A tyrosine stands on a helix of bacterial very-short-patch-repair endonuclease, facing a 66-residue minibinder with three helices. Around it, the target offers a mixture of hydrophobic and charged side chains. What should a binder put against them?

Target sequence: MPEYKELLSRARKLRHDMTKEERHLWYDFLRGYSPRFSRQKLVAPYILDFYCCAAGLAVELDGGQHYEDAGKAYDERRTAYLQQQGIQVLRFSNLDIIRNFDGVCRQLDIEVKKRLAEKSRQP

Starting binder: SSSEERVKESAEILYRLIKNEPTIDGLYILKDILAAIILNDPEMTEIAQDLYLYAKRRIKEKEAAQ

That tyrosine is the target's Tyr74. Every structure and effect described here comes from computational prediction of the interface, and none is measured. Each candidate makes its swaps in the parent, the best binder so far.

## Candidate 1: Positions 46 and 60

What does p.Glu46Gln + p.Lys60Ile do to the starting binder? Predicted affinity falls, and the parent stays. On binder helix 3, Glu46 only grazes target Arg12, whereas Lys60 forms salt bridges with target Glu22 and Asp49. Isoleucine cannot pair with those acids, a plausible cost, but the candidate cannot be placed reliably and neither swap is tested alone.

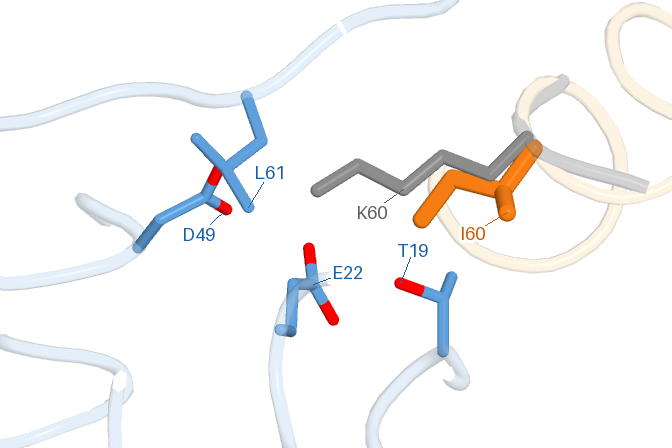
The p.Lys60Ile swap is laid onto the parent's pose, with the old side chain gray, the new one orange, and target Thr19, Glu22, Asp49 and Leu61 blue. Each close-up shows one of several predicted models, with close polar atoms joined by dashes; the text follows the consensus of the predictions, so the two can differ.

## Candidate 2: Positions 8 and 15

How about p.Lys8Glu + p.Tyr15Gln, on helix 1? This candidate is predicted to bind more weakly and is dropped. In the parent, Lys8 rests against target Tyr4, while Tyr15 lies on target Leu7 and hydrogen-bonds to target Arg10. Glutamine offers no ring to cover the leucine, though without a dependable pose that explanation remains a guess.

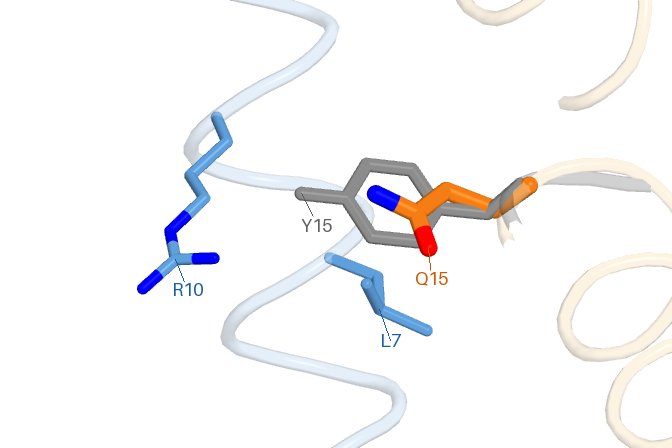
Here p.Tyr15Gln is overlaid on the parent's pose beside target Leu7 and Arg10.

## Candidate 3: Positions 7 and 16

Which way does p.Val7Arg + p.Arg16Glu go? It is expected to reduce affinity, so the parent remains. Binder Val7 scarcely reaches target Tyr4, but binder Arg16 forms a salt bridge with target Glu3. Reversing that charge could turn attraction into repulsion, although the new arrangement is too uncertain to inspect.

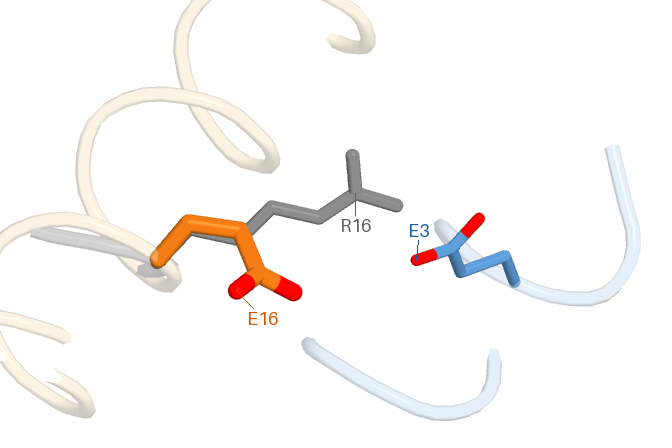
Target Glu3 appears with p.Arg16Glu, superimposed on the parent's pose.

## Candidate 4: Positions 15 and 29

What would you expect from p.Tyr15Phe + p.Ile29Lys? Predicted affinity is about level, and neither swap is kept. Phenylalanine gives up the hydrogen bond to target Arg10 but lies against both that residue and target Leu7, suggesting that the hydroxyl is dispensable. On binder helix 2, Lys29 meets target Ala70 as isoleucine does.

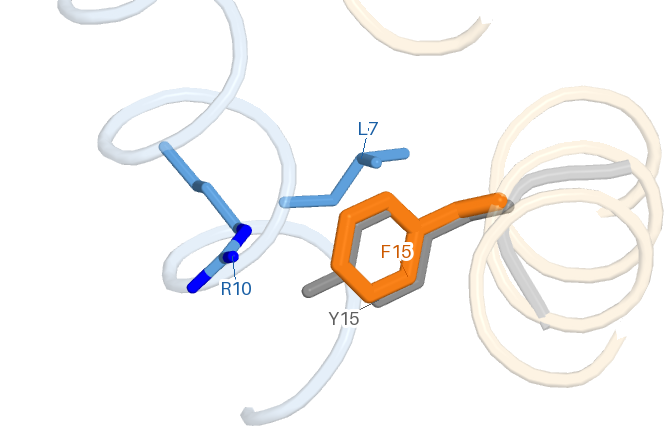
The p.Tyr15Phe swap is shown with target Leu7 and Arg10.

## Candidate 5: Positions 24 and 53

Does trimming two side chains with p.Ile24Val + p.Leu53Val matter? The candidate is predicted to bind about as tightly, leaving the parent in place. Binder position 24 has no steady partner either way. At binder position 53, valine loses target Gln40 but keeps target Arg15 and Ile47, so a smaller hydrophobic group seems sufficient.

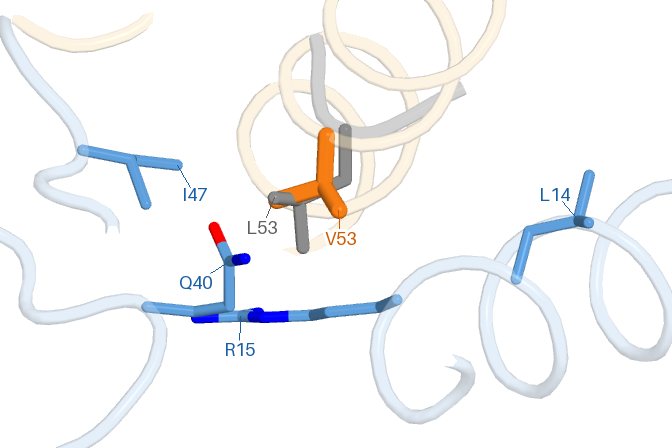
Target Leu14, Arg15, Gln40 and Ile47 are drawn around p.Leu53Val.

## Candidate 6: Positions 12 and 63

What happens when p.Glu12Leu + p.Glu63Gln removes two acids? Predicted affinity rises sharply, and this becomes the parent. Binder Glu12 sits near the like charge of target Glu3, whereas leucine nestles against target Glu3 and Tyr4. Nearby, binder Tyr15 gains contacts with target Glu3 and Glu6.

At the end of binder helix 3, Gln63 keeps the hydrogen bond to the backbone of target Gly63, while one to target Gln65 is lost. Trading repulsion for packing on helix 1 is an appealing explanation, but the gain belongs to the pair.

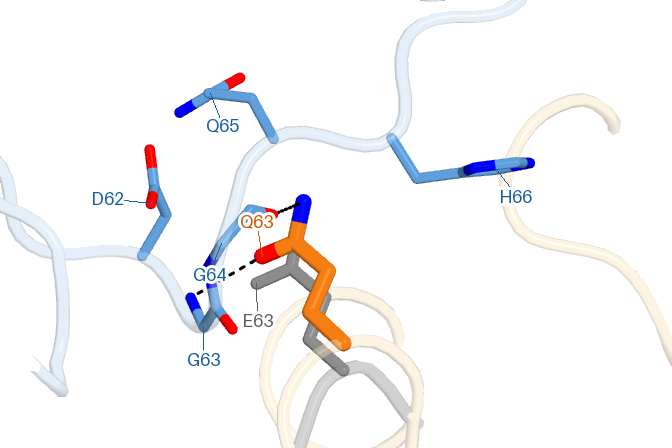
The p.Glu63Gln swap appears beside the target stretch from Asp62 to His66.

## Candidate 7: Positions 32 and 64

Where does p.Asp32Gly + p.Ala64Leu take the new parent? Predicted affinity falls, and both swaps are discarded. Binder Asp32 leans on target Tyr74 and forms a salt bridge with target Arg77; glycine loses the bridge and hardly reaches the ring. Binder Leu64 finds target Asn94, apparently too little compensation, while binder Tyr15 loses its added contacts.

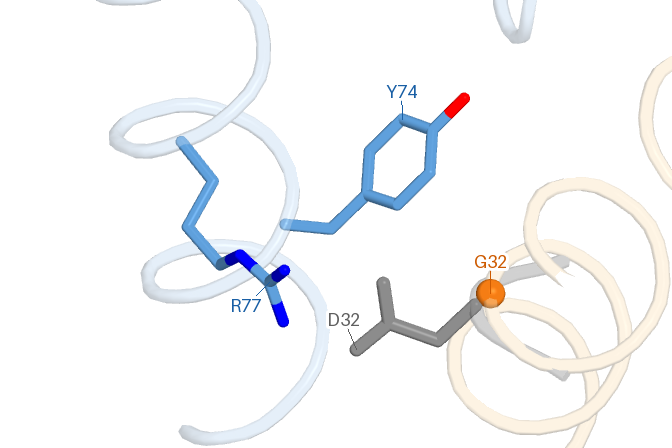
Target Tyr74 and Arg77 are shown with p.Asp32Gly.

## Candidate 8: Positions 45 and 50

And p.Thr45Phe + p.Asp50Ala, both on helix 3? This candidate is predicted to bind more tightly and takes over as parent. Binder Thr45 has no steady partner, but phenylalanine reaches target Leu42. Binder Ala50 stays against target Ala11 while giving up aspartate's salt bridge to target Arg15. The added hydrophobic contact may outweigh the bridge, or the bridge may be worth little to begin with.

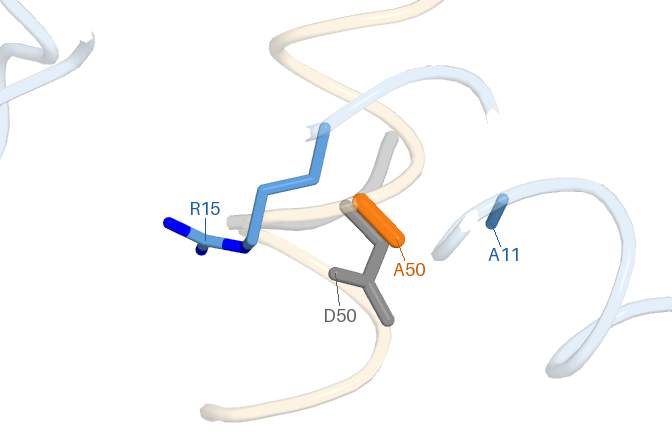
The p.Asp50Ala swap is drawn with target Ala11 and Arg15.

## Candidate 9: Positions 31 and 56

How does the binder respond to p.Lys31Leu + p.Lys56Ile? It is predicted to bind far more weakly, so the parent stands. Binder Lys31 lies along target Tyr74. Binder Lys56 pairs with target Asp49 and Glu60 and hydrogen-bonds to the backbone of target Ile47. Neither replacement holds a steady contact, and the pose shifts. Lysine's reach and charge probably both matter, though the two positions cannot be separated here.

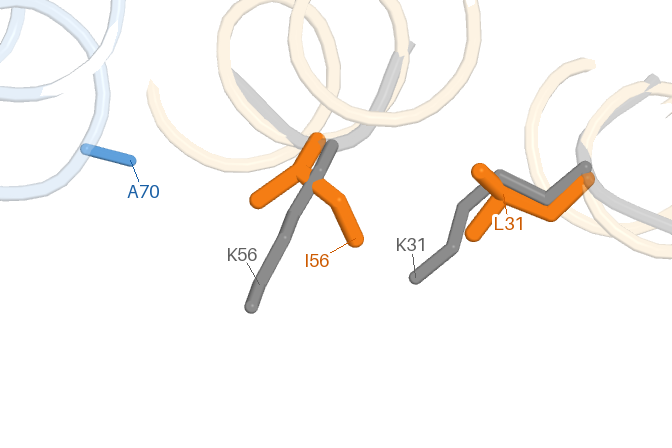
With the parent laid onto the new pose, p.Lys31Leu + p.Lys56Ile is shown with target Ala70.

## Candidate 10: Positions 2 and 31

What about p.Ser2Pro + p.Lys31Met? Predicted affinity is essentially unchanged, and the parent is retained. Binder position 2 makes no lasting contact in either form. Methionine, long and unbranched like lysine, preserves the contact with target Tyr74, which suggests that binder position 31 needs reach more than charge.

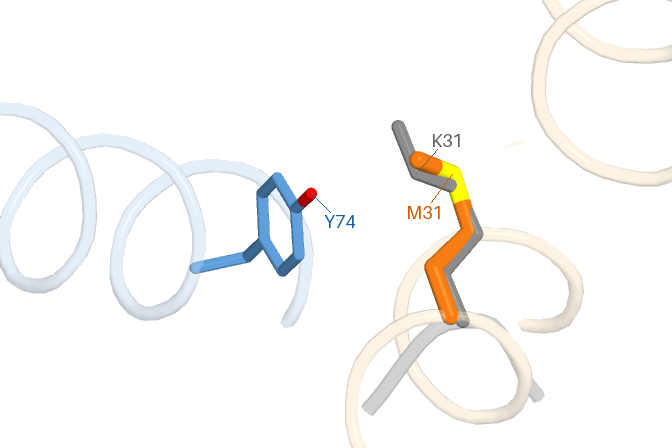
Target Tyr74 is pictured beside p.Lys31Met.

## Candidate 11: Positions 32 and 49

Does p.Asp32Tyr + p.Gln49Met help or hurt? It is expected to reduce affinity greatly and is set aside. Binder Tyr32 touches target Tyr74 and Arg77 but cannot form aspartate's salt bridge. Binder Met49 keeps glutamine's contact with target Leu42 and loses target Ile47. Both replacements for binder Asp32 accompany a decline, hinting that its charge matters, although neither comes alone.

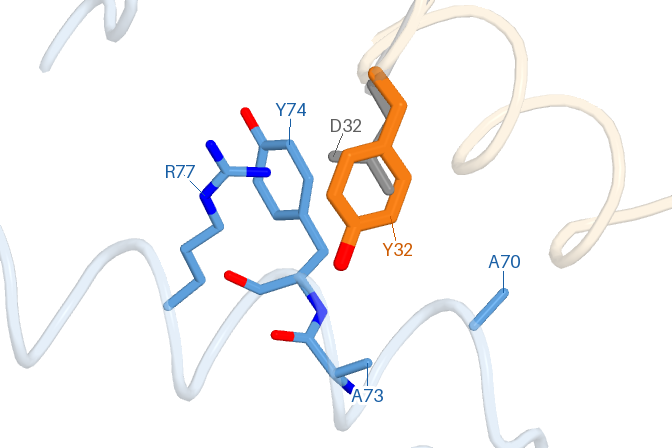
The p.Asp32Tyr swap appears among target Ala70, Ala73, Tyr74 and Arg77.

## Candidate 12: Positions 11 and 57

What follows from p.Ala11Gly + p.Arg57Ala? Predicted affinity falls steeply, and the parent carries on. Binder Arg57 forms a salt bridge with target Asp17, while alanine merely brushes target Leu14. Binder Ala11 has only faint contacts, with target Tyr4 and Leu7, and glycine keeps the latter. The lost bridge is one likely cause, but glycine may also loosen helix 1.

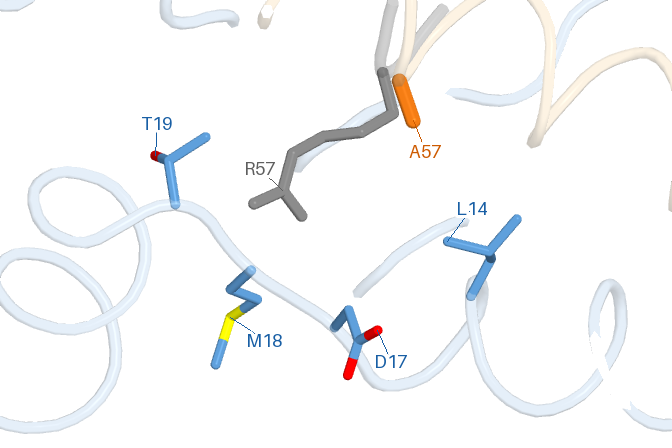
Target Leu14, Asp17, Met18 and Thr19 accompany p.Arg57Ala.

## Candidate 13: Positions 28 and 53

How do two new charges, p.Tyr28Lys + p.Leu53Asp, fare? The candidate is predicted to bind much more weakly and goes no further. In the parent, Tyr28 covers target Ala70, Gly71 and Tyr74, and Leu53 sits against target Arg15 and Ile47. No trustworthy pose emerges after the swaps. Burying charges where a ring and a hydrocarbon chain fit is probably costly, even with an arginine near the new aspartate.

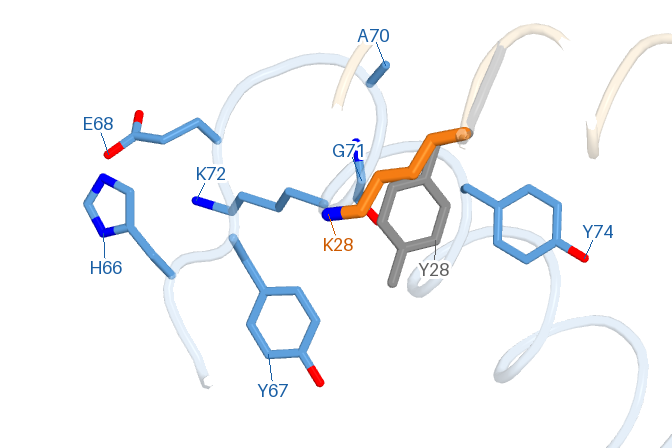
Laid onto the parent's pose, p.Tyr28Lys is shown with target residues including Ala70, Gly71 and Tyr74.

## Candidate 14: Positions 35 and 47

What do you make of p.Ala35Ser + p.Ile47Asn? These swaps are expected to reduce affinity and are not kept. Binder Ser35 retains alanine's contact with target Pro45 and adds a hydrogen bond to its backbone. Binder Asn47, however, loses isoleucine's contact with target Leu7 and only skims target Tyr4. A new hydrogen bond must compete with water, and it may not repay lost hydrophobic packing.

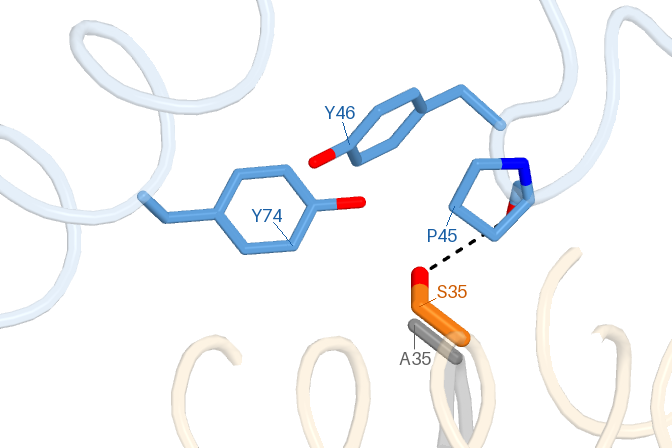
The p.Ala35Ser swap is pictured with target Pro45, Tyr46 and Tyr74.

## Candidate 15: Positions 12 and 15

How does helix 1 take p.Leu12Arg + p.Tyr15Asn? Predicted affinity falls a long way, and the parent holds. Its Leu12 rests on target Glu3, and its Tyr15 engages target Leu7 and Arg10. Arginine might seem a natural partner for that glutamate, but there is no reliable pose to show a pairing. Losing the ring at binder position 15 would fit the earlier glutamine and phenylalanine results, without clearing the arginine of blame.

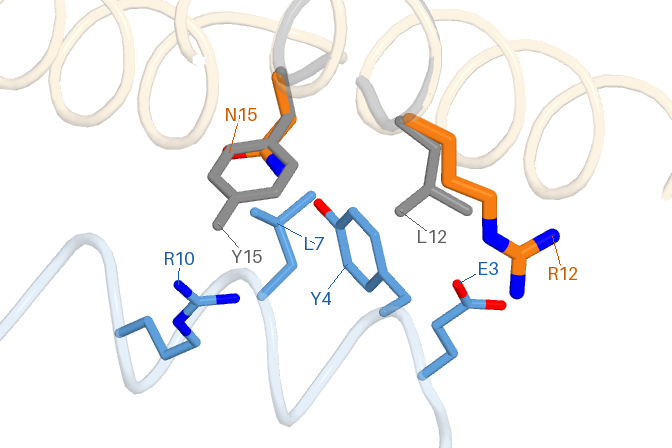
Target Glu3, Tyr4, Leu7 and Arg10 are drawn with p.Leu12Arg + p.Tyr15Asn, overlaid on the parent's pose.

## Candidate 16: Positions 7 and 60

What is the effect of p.Val7Met + p.Lys60Asn? This candidate is predicted to bind more weakly, so the parent stays. Binder Met7 gains only a glancing contact with target Tyr4. Binder Lys60 bridges target Glu22 and Asp49 and hydrogen-bonds to the backbone of target Leu61, whereas asparagine just grazes target Asp62 and Gly63. As with isoleucine, the missing positive charge is the likely cost.

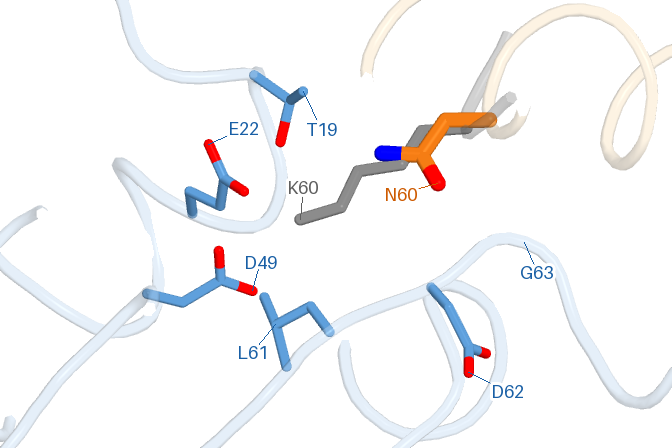
The p.Lys60Asn swap is shown with target Thr19, Glu22, Asp49, Leu61, Asp62 and Gly63.

## What does this target want?

The best design overall is candidate 8, which carries p.Glu12Leu + p.Thr45Phe + p.Asp50Ala + p.Glu63Gln and is predicted to bind far more tightly than the start.

Its sequence: SSSEERVKESALILYRLIKNEPTIDGLYILKDILAAIILNDPEMFEIAQALYLYAKRRIKEKQAAQ

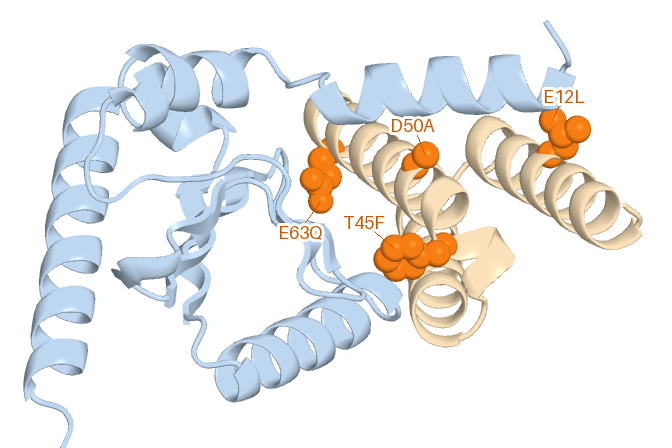
The whole complex shows the target in pale blue and the binder in pale orange, with side chains that differ from the start as orange spheres.

Because the swaps come in pairs, lessons about single positions are inferences. On binder helix 3, the predictions favor long, positive side chains at 56, 57 and 60, facing the target's Asp17, Glu22, Asp49 and Glu60. They also favor hydrophobic residues at binder positions 47 and 53, and phenylalanine at 45 together with alanine at 50.

Around target Tyr74, they favor a ring at binder position 28, a long, flexible chain at 31, and an acid at 32 to meet target Arg77. On binder helix 1, they favor an aromatic residue at 15, a positive charge at 16, and leucine at 12, the last paired with glutamine at 63 on helix 3.

The predictions argue against placing acids beside target Glu3, stripping the binder's positive charges from the acidic patch, and exchanging its packed rings and hydrophobic side chains for polar or charged ones.